# Side-chain substitutions in a minibinder for an acyl dehydratase

The target was an acyl dehydratase from Actinomycetes.

Target sequence: MPVDHDSVLGPWGWFEDFYPGQQMRHSRAATVGEVEGSGPAKQVMNTAQAHFNDHFLTGSPLGDERLVFGLATASLVYGLASQDTAEHAVAELGWSRLRFRAPVHHGDTIEAFTEVVSVEPGSDDRDPGTVVFRHWGRRHDGVVVFEGERSTLVRRRCS

Starting binder: MRSSGVRTRKAELNFPENLKAFATLITDDDESELDIEFEGAKKFDPEQFSLVMKRVSKEFGLSLF

Computed backbone of the complex, before any changes:
């Protein structure tokens, strides 16, 4: 018995809703607290002192406080973008051009942005299409801290 | 293509259910770029993301990222 898309899924963000050059400022921002800043490093056993010792980087260009794990920042940015870009995604095809542009510390607030780089329809007009999104994260002070591309397979509205 | 002076490191990472990730780290004097391409996309889902990132981080020593 098929599930009606209108009953369980949002009405926007299907493959047909994306076009190259489209830009989005996502509505959610997140402040990186202790859990968000240290937890991901613990979960992957990244034990570098820079993530756990407030004074390890004192005097360095990276700042005087614990550094948030960059892959946690990437995950946060992609997550903040997901409601507007991945609501109807069925697969991740790859992450590319991941760049960690500036340090993130505990207490920083991150917001996320997206540009649609490309869209590629599937072979059949009912098949999911491929959307390449460029995402970036910005600290509250205006500095871009992360950028990367995400290639996703997105369902079509009438599929 | 990158010019002379660029370091490139690659890894093939295998996961259950025939999922593979092909990771490339490109480093020059000022910046690093990380690419991760998945094989088996129709079977990969977001719940495996943490596992992929854990393996990539360990493989390339990305502890300061």
């Amino acid at each position: 018995m098929p599930v009606d898309h209108d009953s369980v899924l949002g009405p926007w963000g299907w493959f047909e809703d994306f076009y190259p050059g489209q830009q989005m400022r996502h509505s959610r921002a997140a402040t990186v607290g202790e859990v968000e800043g240290s937890g991901p490093a613990k979960q992957v056993m990244n034990t570098a002192q820079a993530h756990f010792n407030d004074h390890f980087l004192t005097g360095s260009p990276l700042g005087d406080e614990r550094l948030v794990f960059g892959l946690a920042t990437a995950s946060l940015v992609y997550g903040l973008a997901s409601q507007d870009t991945a609501e109807h995604a069925v697969a991740e095809l790859g992450w590319s051009r991941l760049r960690f542009r500036a340090p993130v510390h505990h207490g920083d607030t991150i917001e996320a942005f997206t540009e649609v780089v490309s869209v590629e329809p599937g072979s059949d007009d009912r098949d999911p299409g491929t959307v390449v999104f460029r995402h970036w994260g910005r600290r509250h002070d205006g500095v871009v801290v992360f950028e990367g591309e995400r290639s996703t397979l997105v369902r079509r509205r009438c599929s | 293509m990158r010019s002379s002076g660029v370091r490139t490191r690659k890894a093939e990472l295998n996961f259950p259910e025939n999922l593979k990730a092909f990771a490339t780290l490109i480093t020059d004097d000022d910046e690093s770029e990380l690419d991760i391409e998945f094989e088996g996309a129709k079977k990969f889902d977001p719940e495996q993301f943490s596992l992929v990132m854990k393996r990539v981080s360990k493989e390339f020593g990305l502890s300061l990222f």

All structures and binding outcomes here came from computational prediction, not measurement.

## Round 1: D35→E/F38→Y

Binder residues D35 and F38 lay in the third strand and had no assignable contacts, since the starting design could not be docked reliably. The substitutions were predicted to undermine the interaction. The variant also lacked a dependable placement, leaving the cause unknown.

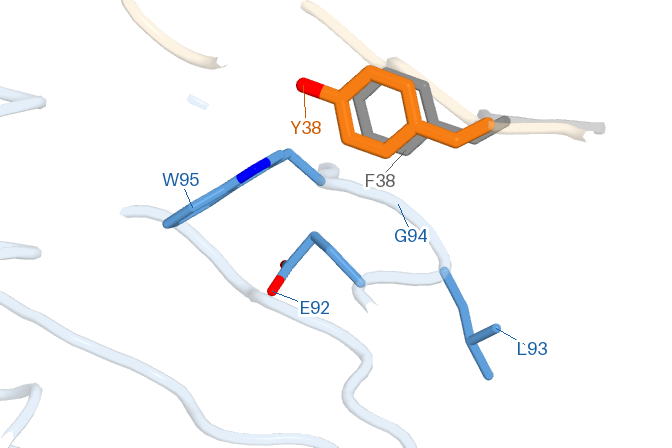
F38→Y near target E92, L93, G94 and W95, with the old side chain gray, the new one orange and target residues blue. The close-ups each come from a single predicted structure, whose polar contacts are dashed; some don't hold up in repeat predictions, and the text doesn't count them.

## Round 2: D35→W/F44→Y

Tryptophan replaced the strand's aspartate, and loop residue F44, likewise without known partners, gained a hydroxyl. Predicted binding remained comparable. The docking stayed uncertain, and the starting design remained the current lead.

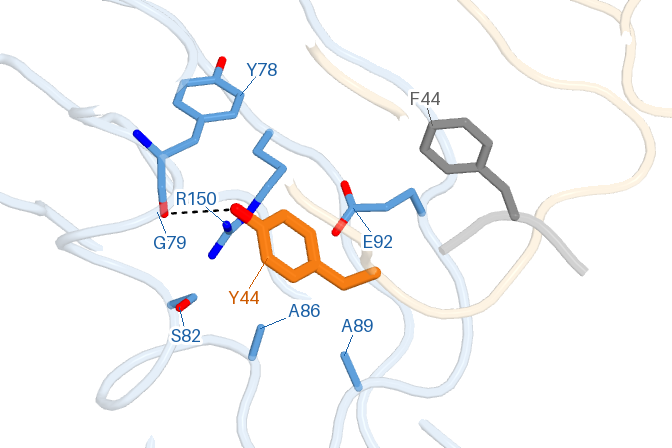
F44→Y near target Y78, S82 and E92, with the old binder superimposed on the new pose.

## Round 3: F38→S/A41→Q

These substitutions removed the ring at binder position 38 and lengthened loop residue A41, neither of which had established contacts. The pair was likely detrimental to binding. No trustworthy interface emerged to explain why.

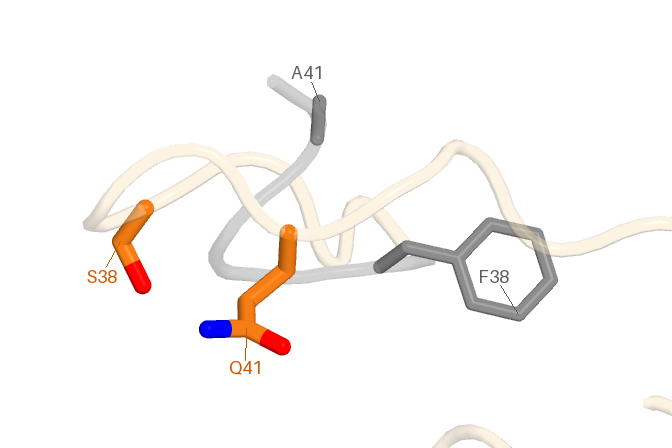
F38→S/A41→Q, with the old binder superimposed on the new pose and no target residue near enough to draw.

## Round 4: F38→E/A41→P

The same two positions received a negative charge and a backbone-restricting proline. The prediction was for weaker binding. Again, the complex was too uncertain to interpret.

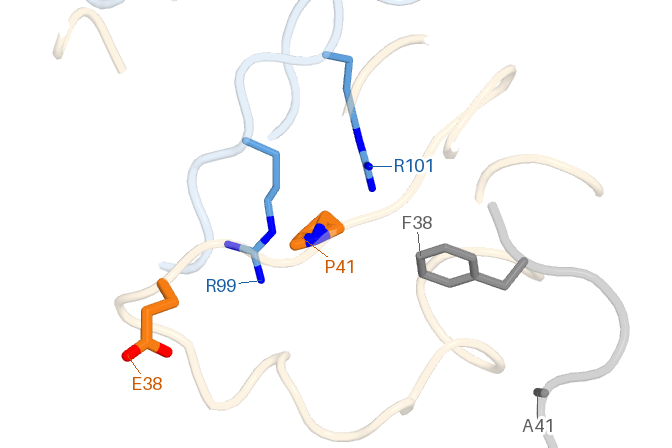
F38→E/A41→P near target R99 and R101, with the old binder superimposed on the new pose.

## Round 5: I36→M/L62→Q

Binder strand residue I36 became unbranched and loop residue L62 became polar; neither had known target partners. The modelled consequence was a loss in binding. Without a reliable placement, it could not be traced to either substitution.

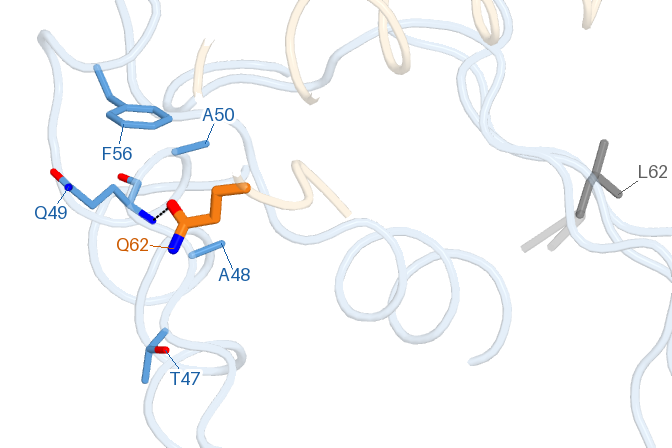
L62→Q near target T47, A48, Q49 and F56, with the old binder superimposed on the new pose.

## Round 6: L34→M/K54→R

L34 in the binder's third strand and K54 in its first helix also had no defined contacts. The variant was predicted to bind with about unchanged strength and was not retained.

Contacts could now be assigned, however. M34 formed backbone hydrogen bonds with target R97 and L98 and rested against L98, while R54 touched target V44. This suggested pairing between the binder's strand and the target's.

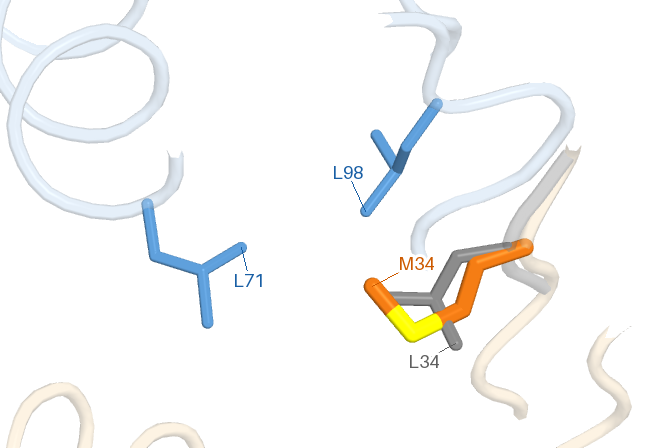
L34→M near target L71 and L98.

## Round 7: L34→I/F49→I

Isoleucine replaced binder L34 and helix residue F49, both without established partners in the starting design. The predicted interaction was greatly reinforced, and this variant became the current lead.

I34 hydrogen-bonded through its backbone to target R97 and L98 and packed against L98; I49 met target W95. Isoleucine branches at the β-carbon, which favors strand geometry, and it may have fitted beside W95 more easily than a phenyl ring. M34 had reached the same partners without a gain, so those contacts alone were apparently insufficient. Neither substitution was tested separately.

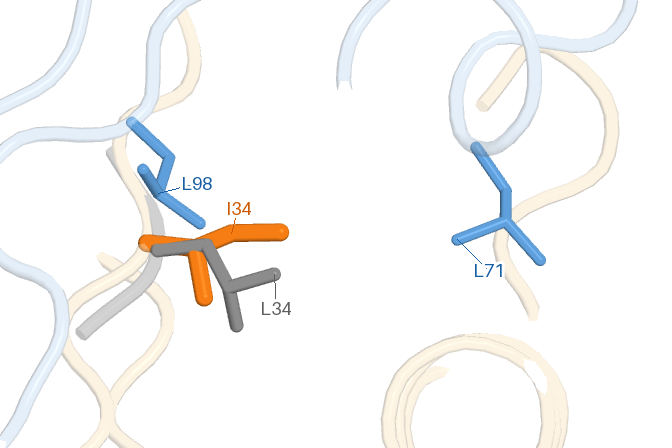
L34→I near target L71 and L98.

## Round 8: P46→D/S63→N

Binder P46, in the first helix, had no consistent target contact, while loop residue S63 made a backbone hydrogen bond to target H51. Predicted binding improved, and both substitutions were carried forward.

D46 grazed target G79 and S82, and N63 only brushed target N46 and H51. Binder F65 gained packing against target L67, while binder K43 lost it against V90. These modest shifts did not clearly explain the gain.

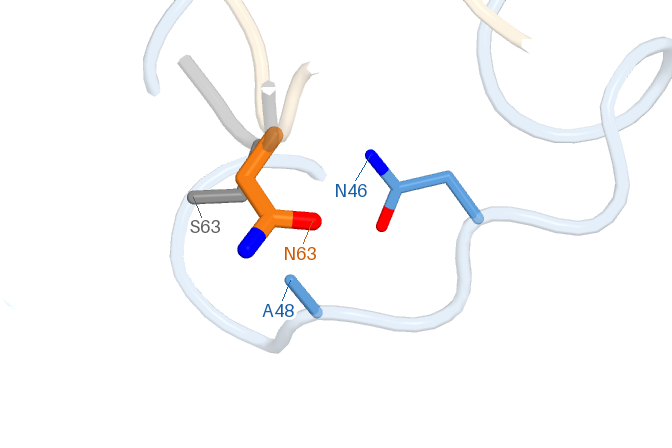
S63→N near target N46 and A48.

## Round 9: I34→N/I36→L

Binder I34 and I36 combined backbone hydrogen bonding with side-chain packing, against target L98 and W95 respectively. Replacing them was predicted to be highly detrimental, and the variant was discarded.

The binder no longer docked reliably. Asparagine put a polar amide where nonpolar packing had been, and both substitutions removed β-branching, which may have weakened the strand pairing.

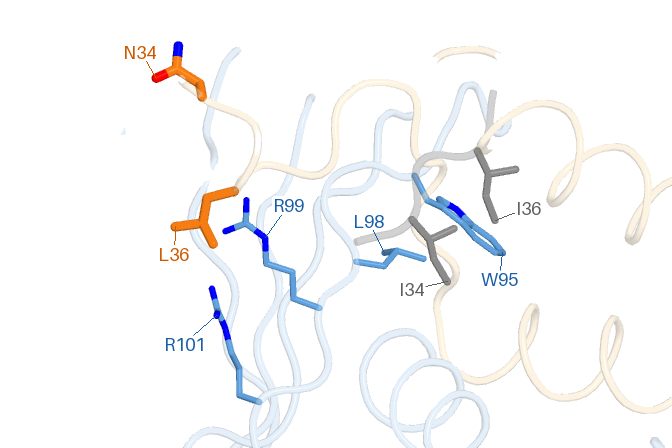
I34→N/I36→L near target W95, L98 and R99, with the variant superimposed on the earlier design's pose.

## Round 10: A41→P/F65→H

Binder A41 lay against target E92, and the terminal F65 against target L62 and L67. The calculation indicated much weaker binding than for the current lead.

P41 made no persistent contact, and H65 kept only L62. Despite new packing elsewhere, binder K42 lost its backbone hydrogen bond to E92, K43 its hydrogen bond to target E87, and I36 its packing on W95. Proline may have distorted the loop, while the more polar histidine may have suited the leucines less well.

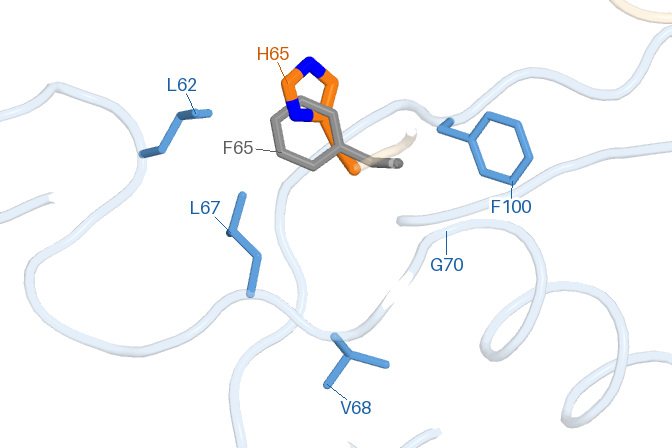
F65→H near target L62, L67 and V68.

## Round 11: I49→M/M53→I

On the binder helix, I49 touched target S75, Y78 and W95, and M53 touched L71, A74, W95 and L98. Exchanging the two brought a large predicted loss.

M49 no longer reached S75, and I53 missed A74 and L98. Binder K42 lost its bond to target E92 and K54 its contacts with target Q43, although D35 gained packing on target S96. Since composition was unchanged, shape probably mattered: methionine's long, flexible chain could reach surfaces that isoleucine could not.

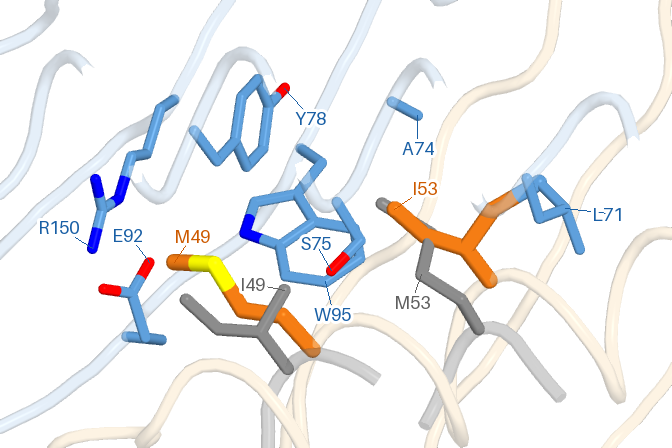
I49→M/M53→I near target L71, A74, S75, Y78 and W95.

## Round 12: F38→W/I49→N

Binder F38 lay across target E92, L93, G94 and W95, with a backbone hydrogen bond to L93; I49 packed beside target S75, Y78 and W95. The variant was expected to bind far less strongly and was dropped.

No dependable complex remained. The larger indole may have crowded the target strand, or asparagine may have been poorly suited to the aromatic patch.

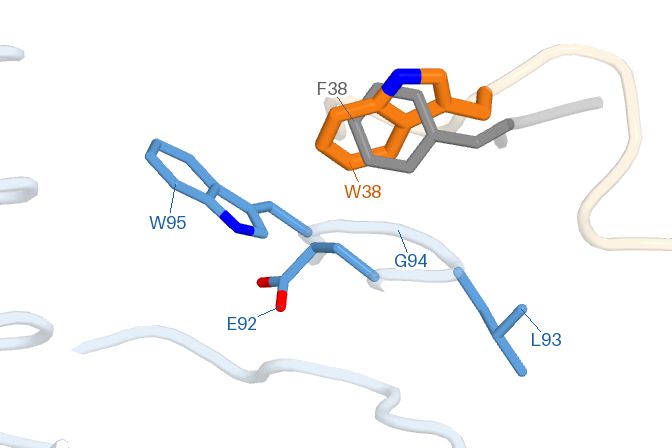
F38→W near target E92, L93, G94 and W95.

## Round 13: S32→V/I36→V

In the binder strand, S32 lightly touched target L98 and R99, while I36 hydrogen-bonded to and packed against W95. The substitutions reinforced the modelled interaction, giving a new current lead.

V32 also grazed target F100, and V36 preserved both interactions with W95. Binder K43 regained packing on target V90, whereas F65 left target L62 and L67. Valine favors strands more than serine does and retains isoleucine's β-branching, so the pair may have steadied the strand.

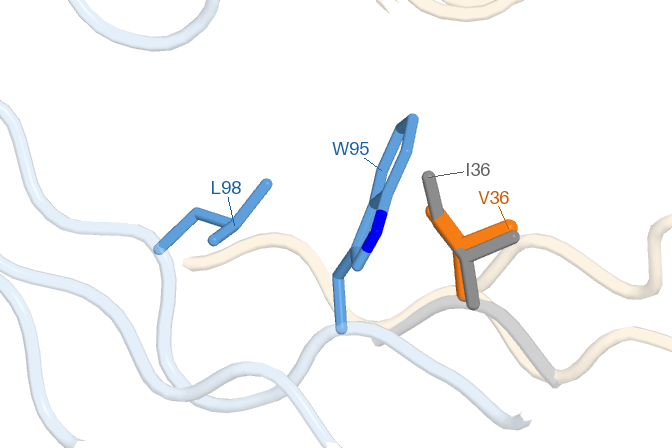
I36→V near target W95 and L98.

## Round 14: A41→G/K42→R

In the binder loop, A41 packed against target E92 and K42 formed a backbone hydrogen bond with it. Predicted binding deteriorated sharply, and the pair was rejected.

The placement became uncertain. Arginine could in principle make the same backbone bond, so glycine's flexibility and missing methyl group were plausible causes, though not isolated ones.

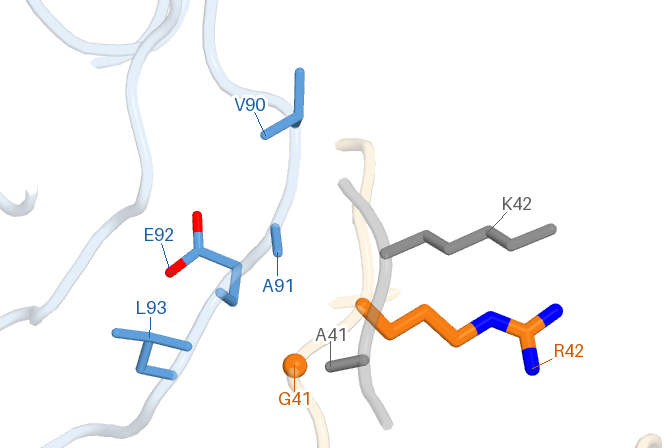
A41→G/K42→R near target V90, A91, E92 and L93.

## Round 15: D30→E/F44→I

Binder loop residue D30 had no lasting target contact, whereas F44 touched target E92 and W95. The substitutions were likely very detrimental relative to the current lead.

E30 remained unengaged, and I44 kept only E92. Packing between binder E33 and target R99, and between binder A41 and target E92, also disappeared. Losing the aromatic ring beside W95 was the likelier explanation.

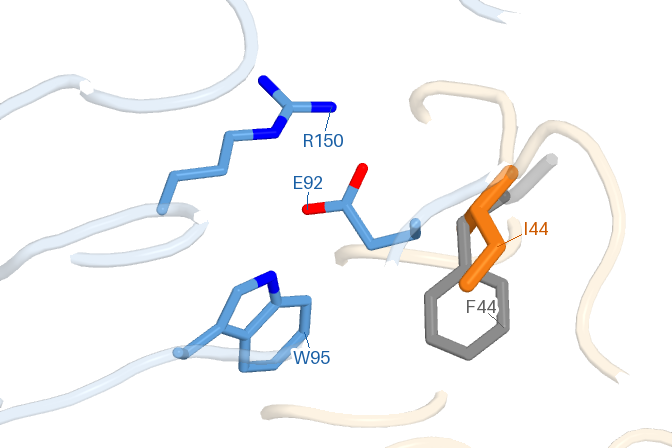
F44→I near target E92, W95 and R150.

## Round 16: F38→Y/L64→I

Binder F38 covered target E92 through W95, while loop residue L64 made only glancing contact with target T47. The prediction was for much weaker binding, and the variant was set aside.

Reliable docking was lost. Tyrosine's hydroxyl may have fitted poorly against the target strand, consistent with round 1, but it was never tested alone.

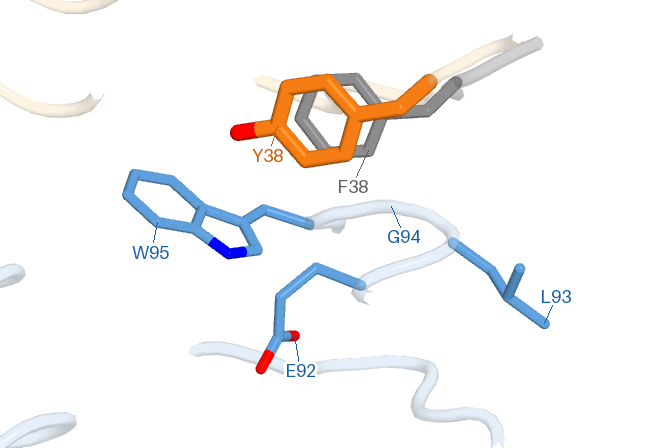
F38→Y near target E92, L93, G94 and W95.

## What the predictions favored

The best design came from round 13 and carried S32→V/L34→I/I36→V/P46→D/F49→I/S63→N. It had a confidently modelled interface and far better predicted binding than the starting design.

Final binder: MRSSGVRTRKAELNFPENLKAFATLITDDDEVEIDVEFEGAKKFDDEQISLVMKRVSKEFGLNLF

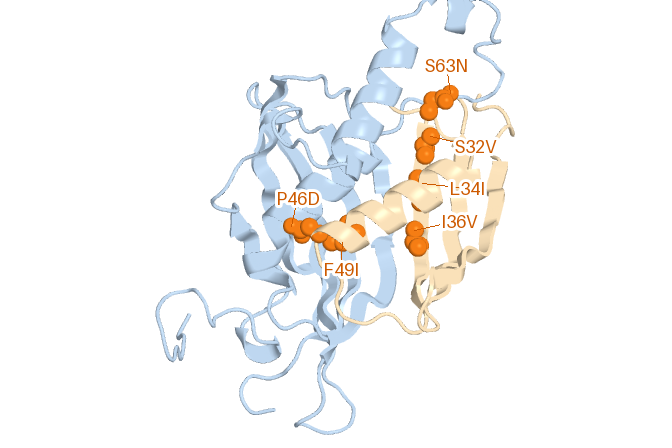
The final complex, with the target pale blue, the binder pale orange and side chains differing from the start as orange spheres.

The predictions favored a binder that paired with the target's V90–L98 stretch through backbone hydrogen bonds from positions 34, 36, 38, 42 and 43. Nonpolar, β-branched side chains suited 34 and 36, against target L98 and W95, and binder E33 added a salt bridge to target R99.

Target W95 was the center of the modelled packing, surrounded by binder V36, F38, F44, I49, V52 and M53. The favored arrangement had phenylalanine at 38 and 44, a compact aliphatic residue at 49, a long, flexible one at 53, and alanine at 41 beside target E92.

Substitutions were always tested in pairs, so individual preferences remained inferences. On that evidence, the predictions argued against polar residues at 34 or 49, replacing F38, removing the ring at 44, swapping the side chains at 49 and 53, and placing proline or glycine at 41.